Biochemist: The target is the ribosomal processing cysteine protease Prp from Bacteria, and the starting binder is an antibody Fv.
Target sequence: MITIDFRELTDNNFCLKIEGHSKSAIKGEDIVCAGVSALAQTLVSGCEAELNAEVSGKLESGLCDIKISANKENFEKLQAVCSVFKFGFRKLAEAYPKHIKLN
Starting heavy-chain and light-chain sequences: VH: QVQLVESGGGVVQPGRSLRLSCAASGFTLSDYNMHWVRQAPGKGLEWVAIIRRYKDYKYYADSVKGRFTISRDNSKNTLHLQMNSLRAEDTAIYYCARQGGGFGADIFTNALPVWGQGTTVTVSS VL: QSVLTQPPSVSEAPRQRVTISCSGSSSNSGIDYINWYQQFPGKAPKLLIYYDDERASGVSDRFSGSKSGTSASLAISGLQSEDEAYYYCAAWDTGRRRYVFGGGTKLTVL

Folding the sequences together gives this model.
Amino acid sequence: MITIDFRELTDNNFCLKIEGHSKSAIKGEDIVCAGVSALAQTLVSGCEAELNAEVSGKLESGLCDIKISANKENFEKLQAVCSVFKFGFRKLAEAYPKHIKLN
Amino acid sequence: QVQLVESGGGVVQPGRSLRLSCAASGFTLSDYNMHWVRQAPGKGLEWVAIIRRYKDYKYYADSVKGRFTISRDNSKNTLHLQMNSLRAEDTAIYYCARQGGGFGADIFTNALPVWGQGTTVTVSS
Amino acid sequence: QSVLTQPPSVSEAPRQRVTISCSGSSSNSGIDYINWYQQFPGKAPKLLIYYDDERASGVSDRFSGSKSGTSASLAISGLQSEDEAYYYCAAWDTGRRRYVFGGGTKLTVL
């Protein structure tokens, strides 16, 4: 079971927390982990590269606990990007309810 | 093997310039945030500058802002620190350091797991 | 000035346990996870602990990190003479977009 918590904080930061892991031996679980990982890594690296976002925290196998923020000039763009990625995580949880729980 | 080797240090007079280089091997330099950190004789570590991965966003310590420029040459996999208007207080060992994280990396933190051995800059008249 | 405060020195006998503190300002909400570095004289710093409490690859389990609020600690158990070094805490300050080192702590093994 992969648990995802993706929230906008009151200080205009975004927090993404992902816990859990599905080992590759079970068909379908490999695709789920890959999809979650691709979204998480793309969000983080894309925001850094395209929005000069500040990223703090941890991103490793089985654990993501990060904060993302941008300066005032890029804050609205960060909000838009985060909304798109929230949609992606929500759709993954809907497609794989036995493997992904969105909080 | 991941390695960083600094060069370009020396003895110079105040007001002069030096350019430091840091040769990276075993990884693609542009995939990582890269830092310069210095240490004056008998003193602690002082962060100097960062160049962000992918795009060349740059930030500097207040003590060097306007005088130093961090840059990289991706074709040579080399990091640079251009140091202008040098002062006696710039006398230090200068280290380059690689920040953790890269796309797909196991660690995506602001820690500095990889360091060079340093190059010495002495500013004296 | 450093926003991370360390004692200038600590000492303890061999085989004992020592802690090195690292305090930040409570108003400094931009400080990321605390990292710890070991530095021997004439050598480059070496990462020991990242994410407040994770050991870097190849670091002995005698080293451990912890954080509570704005205060962090490095603990070294089973002290050995080769543990004599300078120890620095550090963190990225996201609000100011700069890396911050503590002033460093000299560890002496008596």
């Amino acid at each position: 079971m992969i648990t995802i918590d993706f929230r906008e904080l009151t200080d205009n930061n975004f927090c993404l927390k992902i816990e859990g892991h599905s080992k590759s031996a079970i068909k379908g679980e490999d695709i789920v982990c890959a999809g979650v990982s691709a979204l998480a890594q793309t969000l983080v690296s894309g925001c850094e590269a395209e929005l000069n976002a500040e990223v703090s925290g941890k991103l490793e196998s089985g654990l993501c606990d990060i904060k993302i923020s941008a300066n005032k000039e890029n804050f609205e763009k960060l909000q838009a990007v985060c909304s798109v990625f929230k949609f992606g995580f929500r759709k993954l949880a809907e497609a794989y309810p036995k493997h992904i729980k969105l909080n | 093997q991941v390695q960083l080797v600094e060069s370009g240090g020396g003895v110079v007079q105040p007001g002069r310039s030096l350019r430091l280089s840091c040769a990276a091997s075993g990884f693609t330099l542009s995939d990582y945030n890269m830092h310069w950190v210095r240490q004056a004789p008998g003193k602690g570590l002082e962060w100097v500058a960062i160049i962000r991965r992918y795009k060349d966003y740059k930030y500097y310590a207040d003590s060097v802002k306007g005088r130093f420029t961090i840059s990289r040459d991706n074709s040579k996999n080399t990091l640079h620190l251009q140091m202008n208007s040098l002062r006696a207080e710039d006398t230090a060992i200068y280290y380059c350091a690689r920040q953790g994280g890269g796309f797909g990396a196991d660690i995506f933190t602001n820690a500095l797991p990889v360091w060079g051995q340093g190059t010495t800059v002495t500013v004296s008249s | 000035q450093s926003v991370l405060t360390q004692p200038p020195s600590v000492s303890e006998a061999p085989r004992q346990r020592v802690t090195i503190s690292c305090s930040g300002s409570s108003s400094n909400s931009g400080i990321d996870y605390i990292n710890w570095y070991q530095q021997f004289p004439g050598k480059a710093p070496k990462l020991l602990i990242y994410y407040d409490d994770e050991r870097a690859s190849g670091v002995s389990d005698r080293f451990s990190g912890s954080k509570s609020g704005t205060s962090a600690s490095l603990a070294i158990s089973g002290l050995q003479s080769e543990d004599e070094a300078y120890y620095y805490c550090a963190a990225w300050d996201t609000g100011r977009r700069r890396y911050v080192f503590g002033g460093g702590t000299k560890l002496t093994v008596l």
Every structure and binding outcome here is a computed estimate, not a measurement, and would need confirming by experiment.
Counting residues sequentially along each chain, the first variant joins heavy-chain Arg52→Gly + Ala105→Met with light-chain Tyr51→Ile. Arg52, in CDR-H2, forms salt bridges with target Glu48 and Glu54 and hydrogen-bonds to the backbone of target Ala53. Ala105, in CDR-H3, just grazes target Leu59. Tyr51, in CDR-L2, hydrogen-bonds to the backbone of target Gly57, Lys58 and Leu59 and lies against the first two. What happens?

Structural biologist: Computed binding goes down sharply, so the starting design remains the baseline. The model gives no reliable placement for the variant, which leaves its new contacts unreadable. One likely factor is the loss of Arg52's positive charge beside two target glutamates, but three mutations change together and none can be singled out.

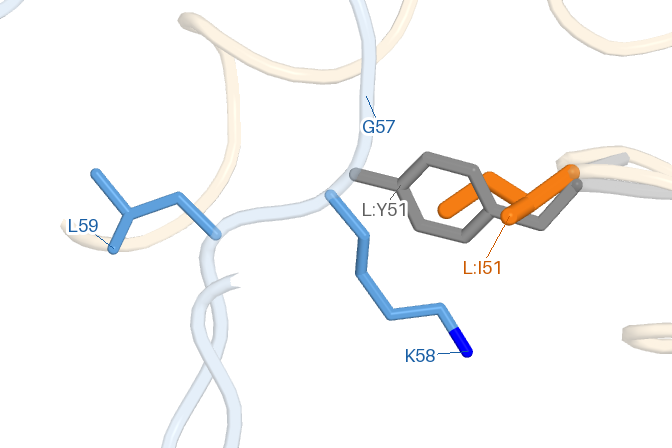
Close-up of light-chain Tyr51→Ile, with the variant laid onto the earlier design's pose: old side chain gray, new one orange, and target Gly57, Lys58 and Leu59 blue. In every panel, a dashed line is a polar contact in that particular model; some don't hold up in repeat predictions, and the text doesn't count them.

Biochemist: Next is a single mutation in CDR-H3, heavy-chain Phe108→Gly. The phenylalanine rests on target Glu48, Val55 and Leu59, where a helix and a strand come together. What does removing that ring do?

Structural biologist: The variant outperforms the baseline in silico and replaces it, so Gly108 is carried forward. Gly108 itself has only slight contact with target Gly57 and Leu59. Its neighbor, heavy-chain Ile107, now packs against target Val44 and Leu59, and light-chain Arg97 adds a hydrogen bond to target Asn71. Light-chain Tyr51 loses its packing on Gly57. A plausible reading is that Ile107 supplies greasy contact in place of the lost ring.

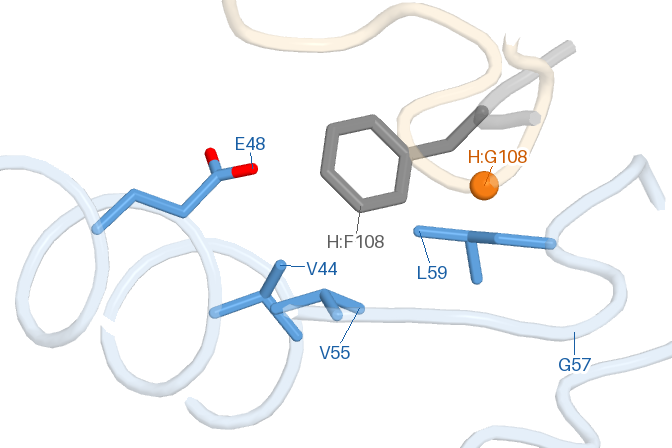
Close-up of heavy-chain Phe108→Gly, with target Val44, Glu48, Val55, Gly57 and Leu59.

Biochemist: The next variant pairs heavy-chain Arg52→Leu with light-chain Arg97→Asp. In the baseline, Arg52 bridges target Glu48 and Glu54 and hydrogen-bonds to target Asn52 and the backbone of Ala53. Arg97, in CDR-L3, forms a salt bridge with target Glu54 and hydrogen-bonds to target Asn52 and Asn71.

Structural biologist: Predicted affinity falls steeply, and the baseline stands. Again there is no dependable pose from which to read new contacts. The chemistry is suggestive: one mutation removes a positive charge near target glutamates, and the other puts a negative charge where Arg97 met Glu54. The pair doesn't show how much each contributes.

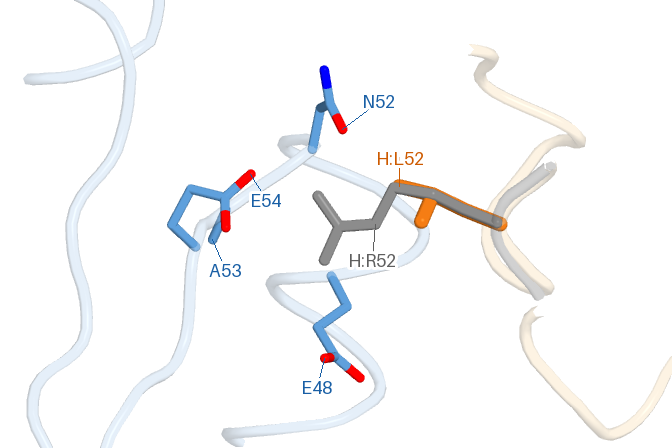
Close-up of heavy-chain Arg52→Leu, with the variant laid onto the earlier design's pose and target Glu48, Asn52, Ala53 and Glu54 drawn.

Biochemist: Now heavy-chain Phe103→Val comes with light-chain Asp32→Ser + Tyr33→Glu. Phe103, in CDR-H3, sits on target Gln41 and Ser45 of the helix. In CDR-L1, Asp32 lies against target Ser56, and Tyr33 covers target Gly57 and Lys58.

Structural biologist: This one comes out behind in the prediction, and the baseline is unchanged. Val103 keeps no lasting contact with the target, Ser32 has only a trace of contact with Ser56, and Glu33 hydrogen-bonds to the backbone of Gly57. Two aromatic side chains are gone, and the lost packing probably costs more than that hydrogen bond returns. The split among the three mutations is unknown.

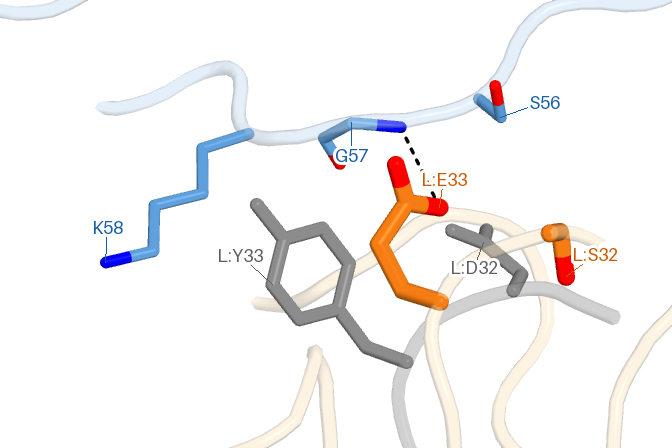
Close-up of light-chain Tyr33→Glu and Asp32→Ser, with target Ser56, Gly57 and Lys58.

Biochemist: Another triple: heavy-chain Ala105→Gly + Pro113→Ala, both in CDR-H3, with light-chain Thr94→Ile in CDR-L3. Ala105 has slight contact with target Leu59, Pro113 has none, and Thr94 lightly meets target Glu54 and Ser56.

Structural biologist: Predicted affinity falls, so none of the three is kept. Ile94 actually gains packing on target Glu54, while Gly105 and Ala113 have no stable contact. Elsewhere, light-chain Arg97 loses its hydrogen bond to target Asn71. These modest changes don't clearly explain the drop.

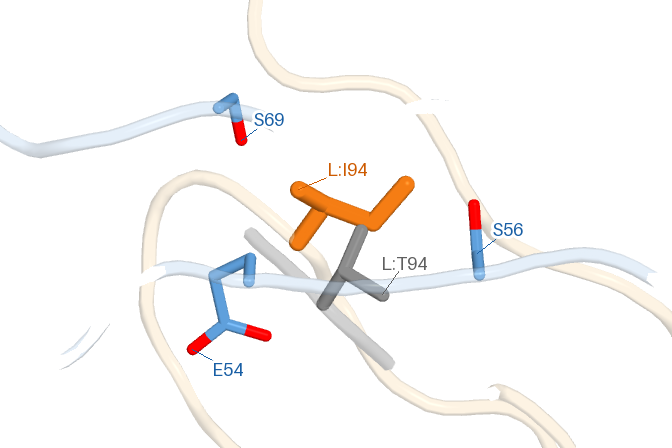
Close-up of light-chain Thr94→Ile, with target Glu54, Ser56 and Ser69.

Biochemist: The next variant is heavy-chain Tyr57→Ala + Gly104→Arg. Tyr57, in CDR-H2, packs against target Asn52. Gly104, in CDR-H3, uses its backbone to hydrogen-bond to target Gln41.

Structural biologist: Computed binding goes down, and the baseline holds. Ala57 keeps only a faint contact with Asn52, and Arg104 has no lasting one. Heavy-chain Ile107 also loses its packing on target Val44 and Leu59. Shrinking Tyr57 and disturbing the CDR-H3 contacts may both matter, but the pair can't separate them.

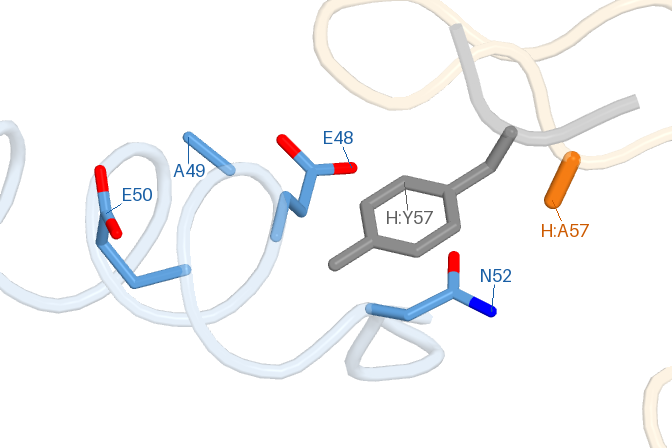
Close-up of heavy-chain Tyr57→Ala, with target Glu48, Ala49, Glu50 and Asn52.

Biochemist: Here is a single mutation, heavy-chain Lys55→Ile in CDR-H2. Lys55 lies on target Ala49 and forms a salt bridge with target Glu50, near the end of the helix.

Structural biologist: The variant underperforms in silico by a wide margin, and Lys55 stays. No trustworthy pose emerges, so Ile55's contacts can't be described. With only one residue changed, the predicted loss does belong to this position. The likely reason is that isoleucine is uncharged and cannot pair with Glu50.

Biochemist: Now heavy-chain Arg52→Lys joins light-chain Ile31→Tyr. Arg52 still has its bridges to target Glu48 and Glu54 and its hydrogen bonds to Asn52 and the Ala53 backbone. Ile31, in CDR-L1, has no stable target contact.

Structural biologist: Predicted affinity rises, and both mutations enter the new baseline. Lys52 keeps only the salt bridge with Glu54. Tyr31, by contrast, now packs against target Cys15, Ser56, Gly57, Asp65, Ile66 and Lys67, and shares a backbone-to-backbone hydrogen bond with Gly57. Heavy-chain CDR-H3 gives up some helix contacts. The broad new aromatic surface probably helps, while lysine at least preserves the positive charge that glycine and leucine lacked. The pair still shares the credit.

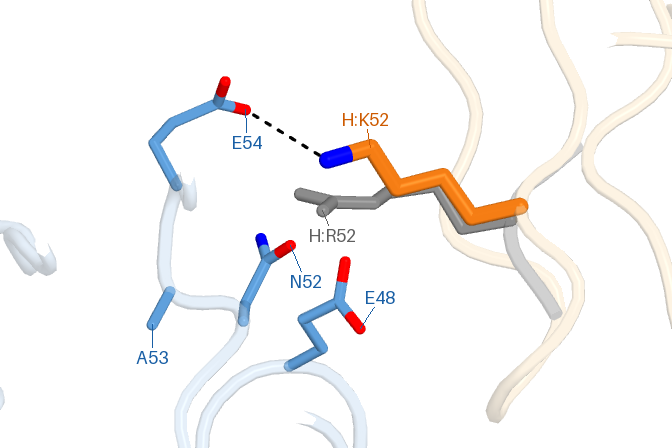
Close-up of heavy-chain Arg52→Lys, with target Glu48, Asn52, Ala53 and Glu54.

Biochemist: The next variant has heavy-chain Ala105→Gly + Asp106→Lys and light-chain Arg97→Trp. Ala105 brushes target Glu60, and Asp106 has no steady partner. Arg97 pairs with target Glu54 and hydrogen-bonds to target Asn52 and Asn71.

Structural biologist: It comes out behind in the prediction, leaving the baseline as it was. Trp97 packs against target Ala53, Glu54, Ala70 and Asn71, but the salt bridge is gone. Lys106 finds no stable contact. Heavy-chain Tyr54 and Lys55 also lose contacts with the helix, at target Ser45 and Ala49 respectively. The loss can't be assigned to any one of the three mutations.

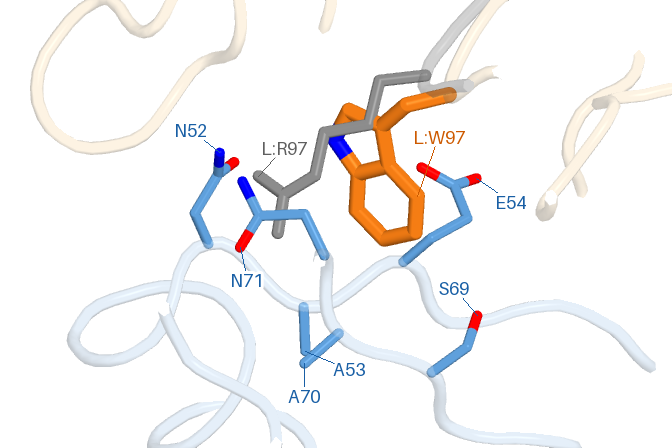
Close-up of light-chain Arg97→Trp, with the old binder laid onto the new pose and target Asn52, Ala53, Glu54, Ser69, Ala70 and Asn71 drawn.

Biochemist: This one changes CDR-L1 three times: light-chain Asn28→Asp + Tyr31→Leu + Tyr33→Glu. Asn28 hydrogen-bonds to target Ser56 and Lys67, Tyr31 has its broad strand contacts, and Tyr33 packs on target Gly57 and Lys58.

Structural biologist: Computed binding goes down, and all three original residues remain. Asp28 and Leu31 have no lasting target contact. Glu33 hydrogen-bonds to Ser56 and to the Gly57 backbone. Losing two aromatic rings from the strand surface likely hurts, though the separate shares are unclear.

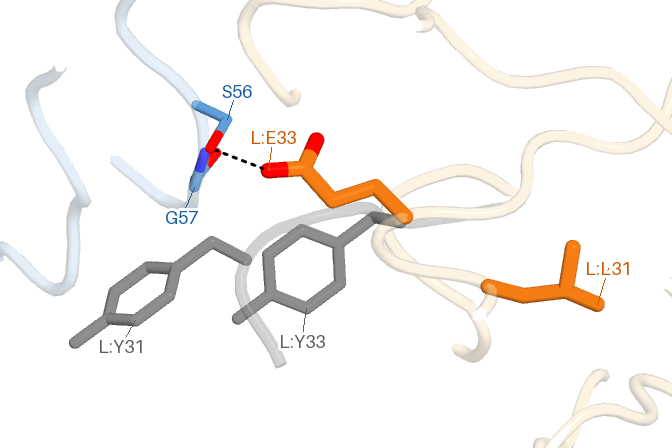
Close-up of light-chain Tyr33→Glu and Tyr31→Leu, with the old binder laid onto the new pose and target Ser56 and Gly57 drawn.

Biochemist: Heavy-chain Asp106→Lys now stands alone. Asp106, in CDR-H3, has no steady target contact in the baseline.

Structural biologist: Predicted affinity falls, so Asp106 is retained. Lys106 only skims target Leu59 and Glu60. Heavy-chain Ile107 regains packing on Val44 and Leu59, but heavy-chain Tyr54 and Tyr57 and light-chain Tyr51 each lose a hydrogen bond. Those losses may outweigh the gains. They also make Lys106 a plausible contributor to the earlier triple's decline.

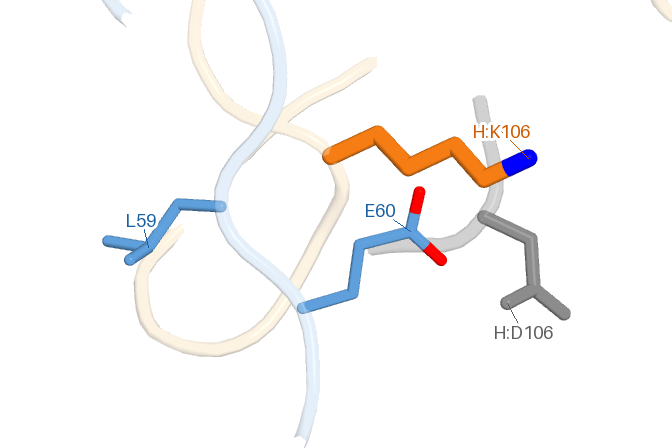
Close-up of heavy-chain Asp106→Lys, with the old binder laid onto the new pose and target Leu59 and Glu60 drawn.

Biochemist: Next come heavy-chain Arg53→His + Tyr57→Lys, in CDR-H2, with light-chain Tyr51→Glu. Arg53 forms a salt bridge with target Glu48. Tyr57 packs on target Asn52 and hydrogen-bonds to the Ala49 backbone. Tyr51 packs on target Lys58 and Glu60 and hydrogen-bonds to the Leu59 backbone.

Structural biologist: The variant falls far behind the baseline in the prediction and is dropped. Its pose is too uncertain to give new contacts. Glu51 would bring negative charge near target Glu60, and histidine is a weaker positive partner than arginine for Glu48. Either could contribute, but the combination hides the cause.

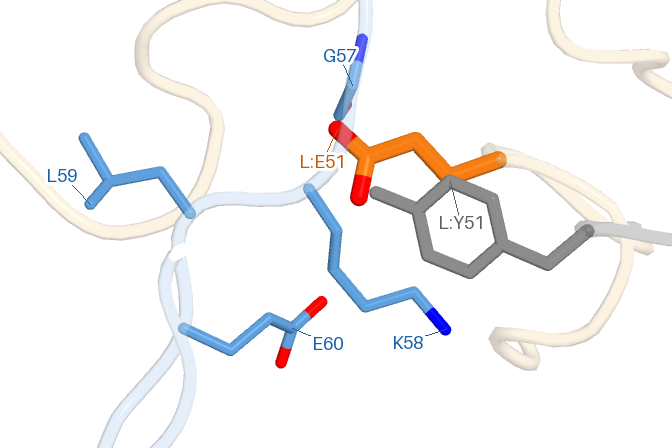
Close-up of light-chain Tyr51→Glu, with target Gly57, Lys58, Leu59 and Glu60.

Biochemist: Another heavy-chain triple is Lys55→Leu + Tyr59→Glu + Thr109→Leu. Lys55 pairs with target Glu50 and lies on Ala49. Tyr59, also in CDR-H2, hydrogen-bonds to target Asn52. Thr109, in CDR-H3, lightly meets target Gly57 and Leu59.

Structural biologist: Computed binding drops heavily, and the baseline survives. Leu55 packs on target Ala49 and Asn52 but has no charge for Glu50. Glu59 loses its contact with Asn52, while Leu109 gains packing on Leu59. The missing Lys55 charge is a reasonable suspect, since Lys55→Ile alone also fares very badly, but Glu59 may add to the loss.

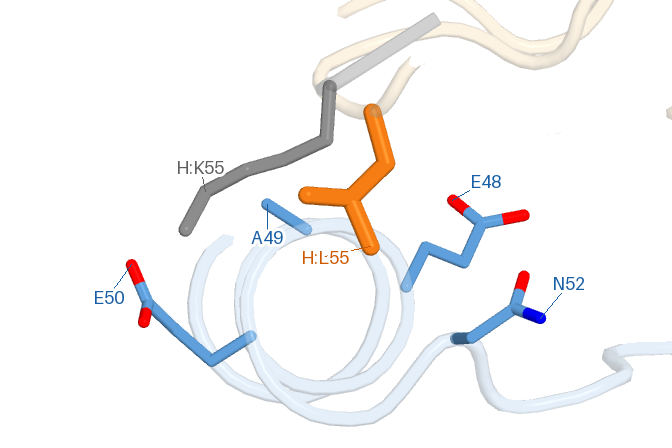
Close-up of heavy-chain Lys55→Leu, with target Glu48, Ala49, Glu50 and Asn52.

Biochemist: Light-chain Tyr33→Glu now appears by itself. Tyr33 packs on target Gly57 and Lys58.

Structural biologist: The variant underperforms the baseline in silico, so Tyr33 stays. Glu33 makes no stable contact here. Light-chain Tyr51 and Glu54 pick up packing on Gly57 and Lys58, but heavy-chain Tyr54, Lys55 and Tyr57 lose contacts with the helix. The missing aromatic surface is the likely problem, and this isolated result shows that the mutation is unfavorable in the model without any partners.

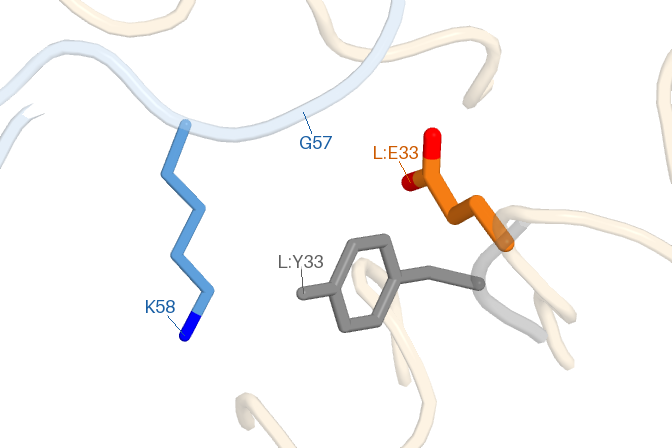
Close-up of light-chain Tyr33→Glu, with target Gly57 and Lys58.

Biochemist: The next variant combines heavy-chain Gly102→Asn + Thr109→Ile, both in CDR-H3, with light-chain Arg97→Trp. Gly102 has no steady contact, Thr109 only grazes target Gly57 and Leu59, and Arg97 has its salt bridge with Glu54 and hydrogen bonds to Asn52 and Asn71.

Structural biologist: Predicted affinity rises, and all three mutations join the baseline. Asn102 hydrogen-bonds to target Glu48, Ile109 packs on target Val55, Ser56 and Leu59, and Trp97 packs on target Asn52 and Glu54. Heavy-chain Lys52 trades its Glu54 salt bridge for hydrogen bonds to Asn52 and the Ala53 backbone. Added nonpolar and aromatic contact probably helps, but the three share the credit. Trp97 also appeared in a losing variant, so its effect isn't settled.

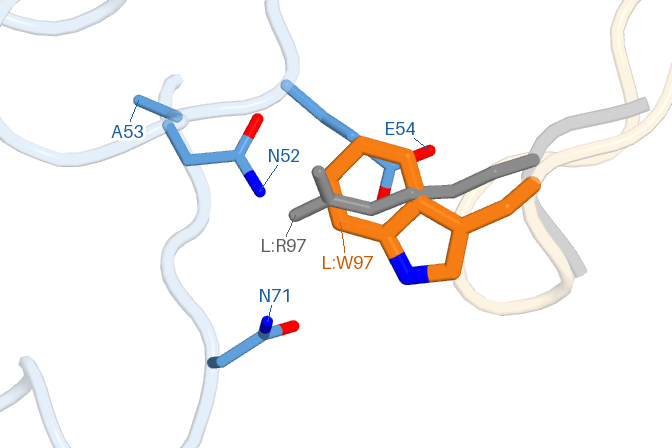
Close-up of light-chain Arg97→Trp, with target Asn52, Ala53, Glu54 and Asn71.

Biochemist: Heavy-chain Ala105→Gly is next, alone. In the current baseline, Ala105 has no steady target contact.

Structural biologist: The prediction is essentially level, so the baseline keeps Ala105. Gly105 makes no steady contact either, which fits a position that contributes little directly.

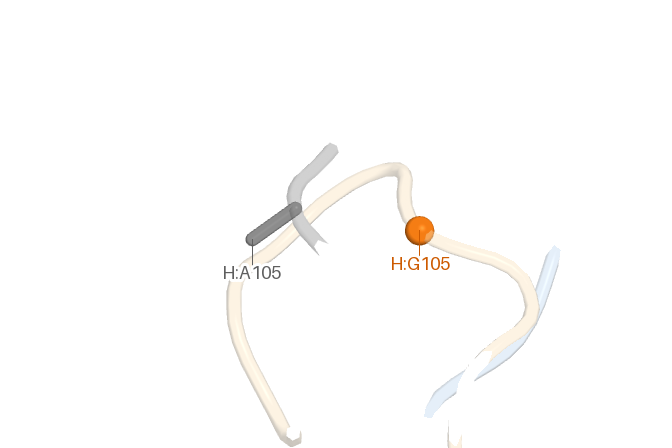
Close-up of heavy-chain Ala105→Gly, with the old binder laid onto the new pose; no target residue is close enough to be drawn.

Biochemist: Now heavy-chain Asp106→Lys + Pro113→Asp comes with light-chain Ile34→Val. None of the three original residues steadily touches the target.

Structural biologist: Computed binding goes down by a large margin, and the baseline is kept. Lys106 does pack on target Glu60 and forms a salt bridge with it, while Asp113 and Val34 touch nothing steadily. The binder also settles differently on the target, and heavy-chain Ile109 loses its packing on Leu59. A new salt bridge would normally look helpful, so the contacts don't fully explain so large a fall.

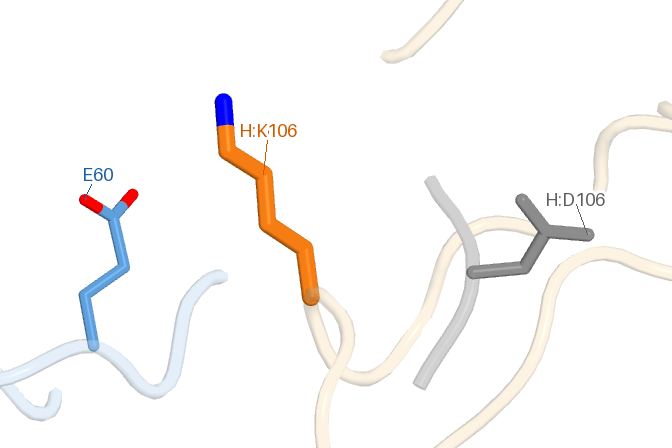
Close-up of heavy-chain Asp106→Lys, with the old binder laid onto the new pose and target Glu60 drawn.

Biochemist: Which design finishes as the overall best, and how does it differ from the start?

Structural biologist: It is the variant that brought in Asn102, Ile109 and Trp97. Relative to the start, it carries heavy-chain Arg52→Lys + Gly102→Asn + Phe108→Gly + Thr109→Ile and light-chain Ile31→Tyr + Arg97→Trp. Its predicted affinity is far better than the starting design's, and its modelled interface is confident.
Final heavy-chain and light-chain sequences: VH: QVQLVESGGGVVQPGRSLRLSCAASGFTLSDYNMHWVRQAPGKGLEWVAIIKRYKDYKYYADSVKGRFTISRDNSKNTLHLQMNSLRAEDTAIYYCARQGGNFGADIGINALPVWGQGTTVTVSS VL: QSVLTQPPSVSEAPRQRVTISCSGSSSNSGYDYINWYQQFPGKAPKLLIYYDDERASGVSDRFSGSKSGTSASLAISGLQSEDEAYYYCAAWDTGRWRYVFGGGTKLTVL

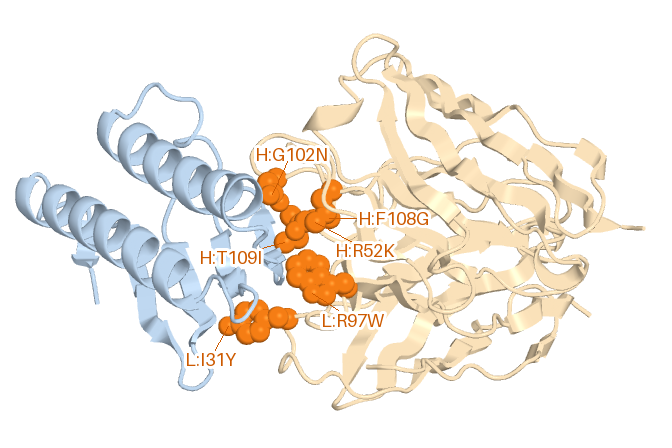
The whole final complex, with the target pale blue, the binder pale orange, and the side chains that differ from the start shown as orange spheres.

Biochemist: What, then, does this target want from a binder?

Structural biologist: The predictions favor positive charge from CDR-H2 facing the acidic end of the target's helix. Lys55 opposite Glu50 has the firmest support, because isoleucine alone is strongly unfavorable. Arg53 opposite Glu48 looks worth keeping, and position 52 seems to want arginine or lysine, though the evidence at both comes from combined mutations. Tyr57 and Tyr59 look useful beside target Asn52, with the same caution.

On the light chain, the strand around Gly57 and Lys58 favors aromatic residues. Tyr33 is supported by an isolated mutation. Tyr31 and Tyr51 fit the same pattern, but only from combinations. At position 97, arginine and tryptophan both appear in good designs, while aspartate beside Glu54 is a poor prospect.

In CDR-H3, the predictions favor Gly108 over phenylalanine. Phe103 and Ile109 offer nonpolar contact with the helix and strand, and Asn102 offers a polar partner for Glu48, though no variant isolates these three. Position 105 tolerates glycine. Lysine at 106 is best avoided: it loses alone, and even a modelled salt bridge with Glu60 doesn't rescue the variant that contains it. A new contact is therefore not enough by itself; the rest of the interface has to stay in place.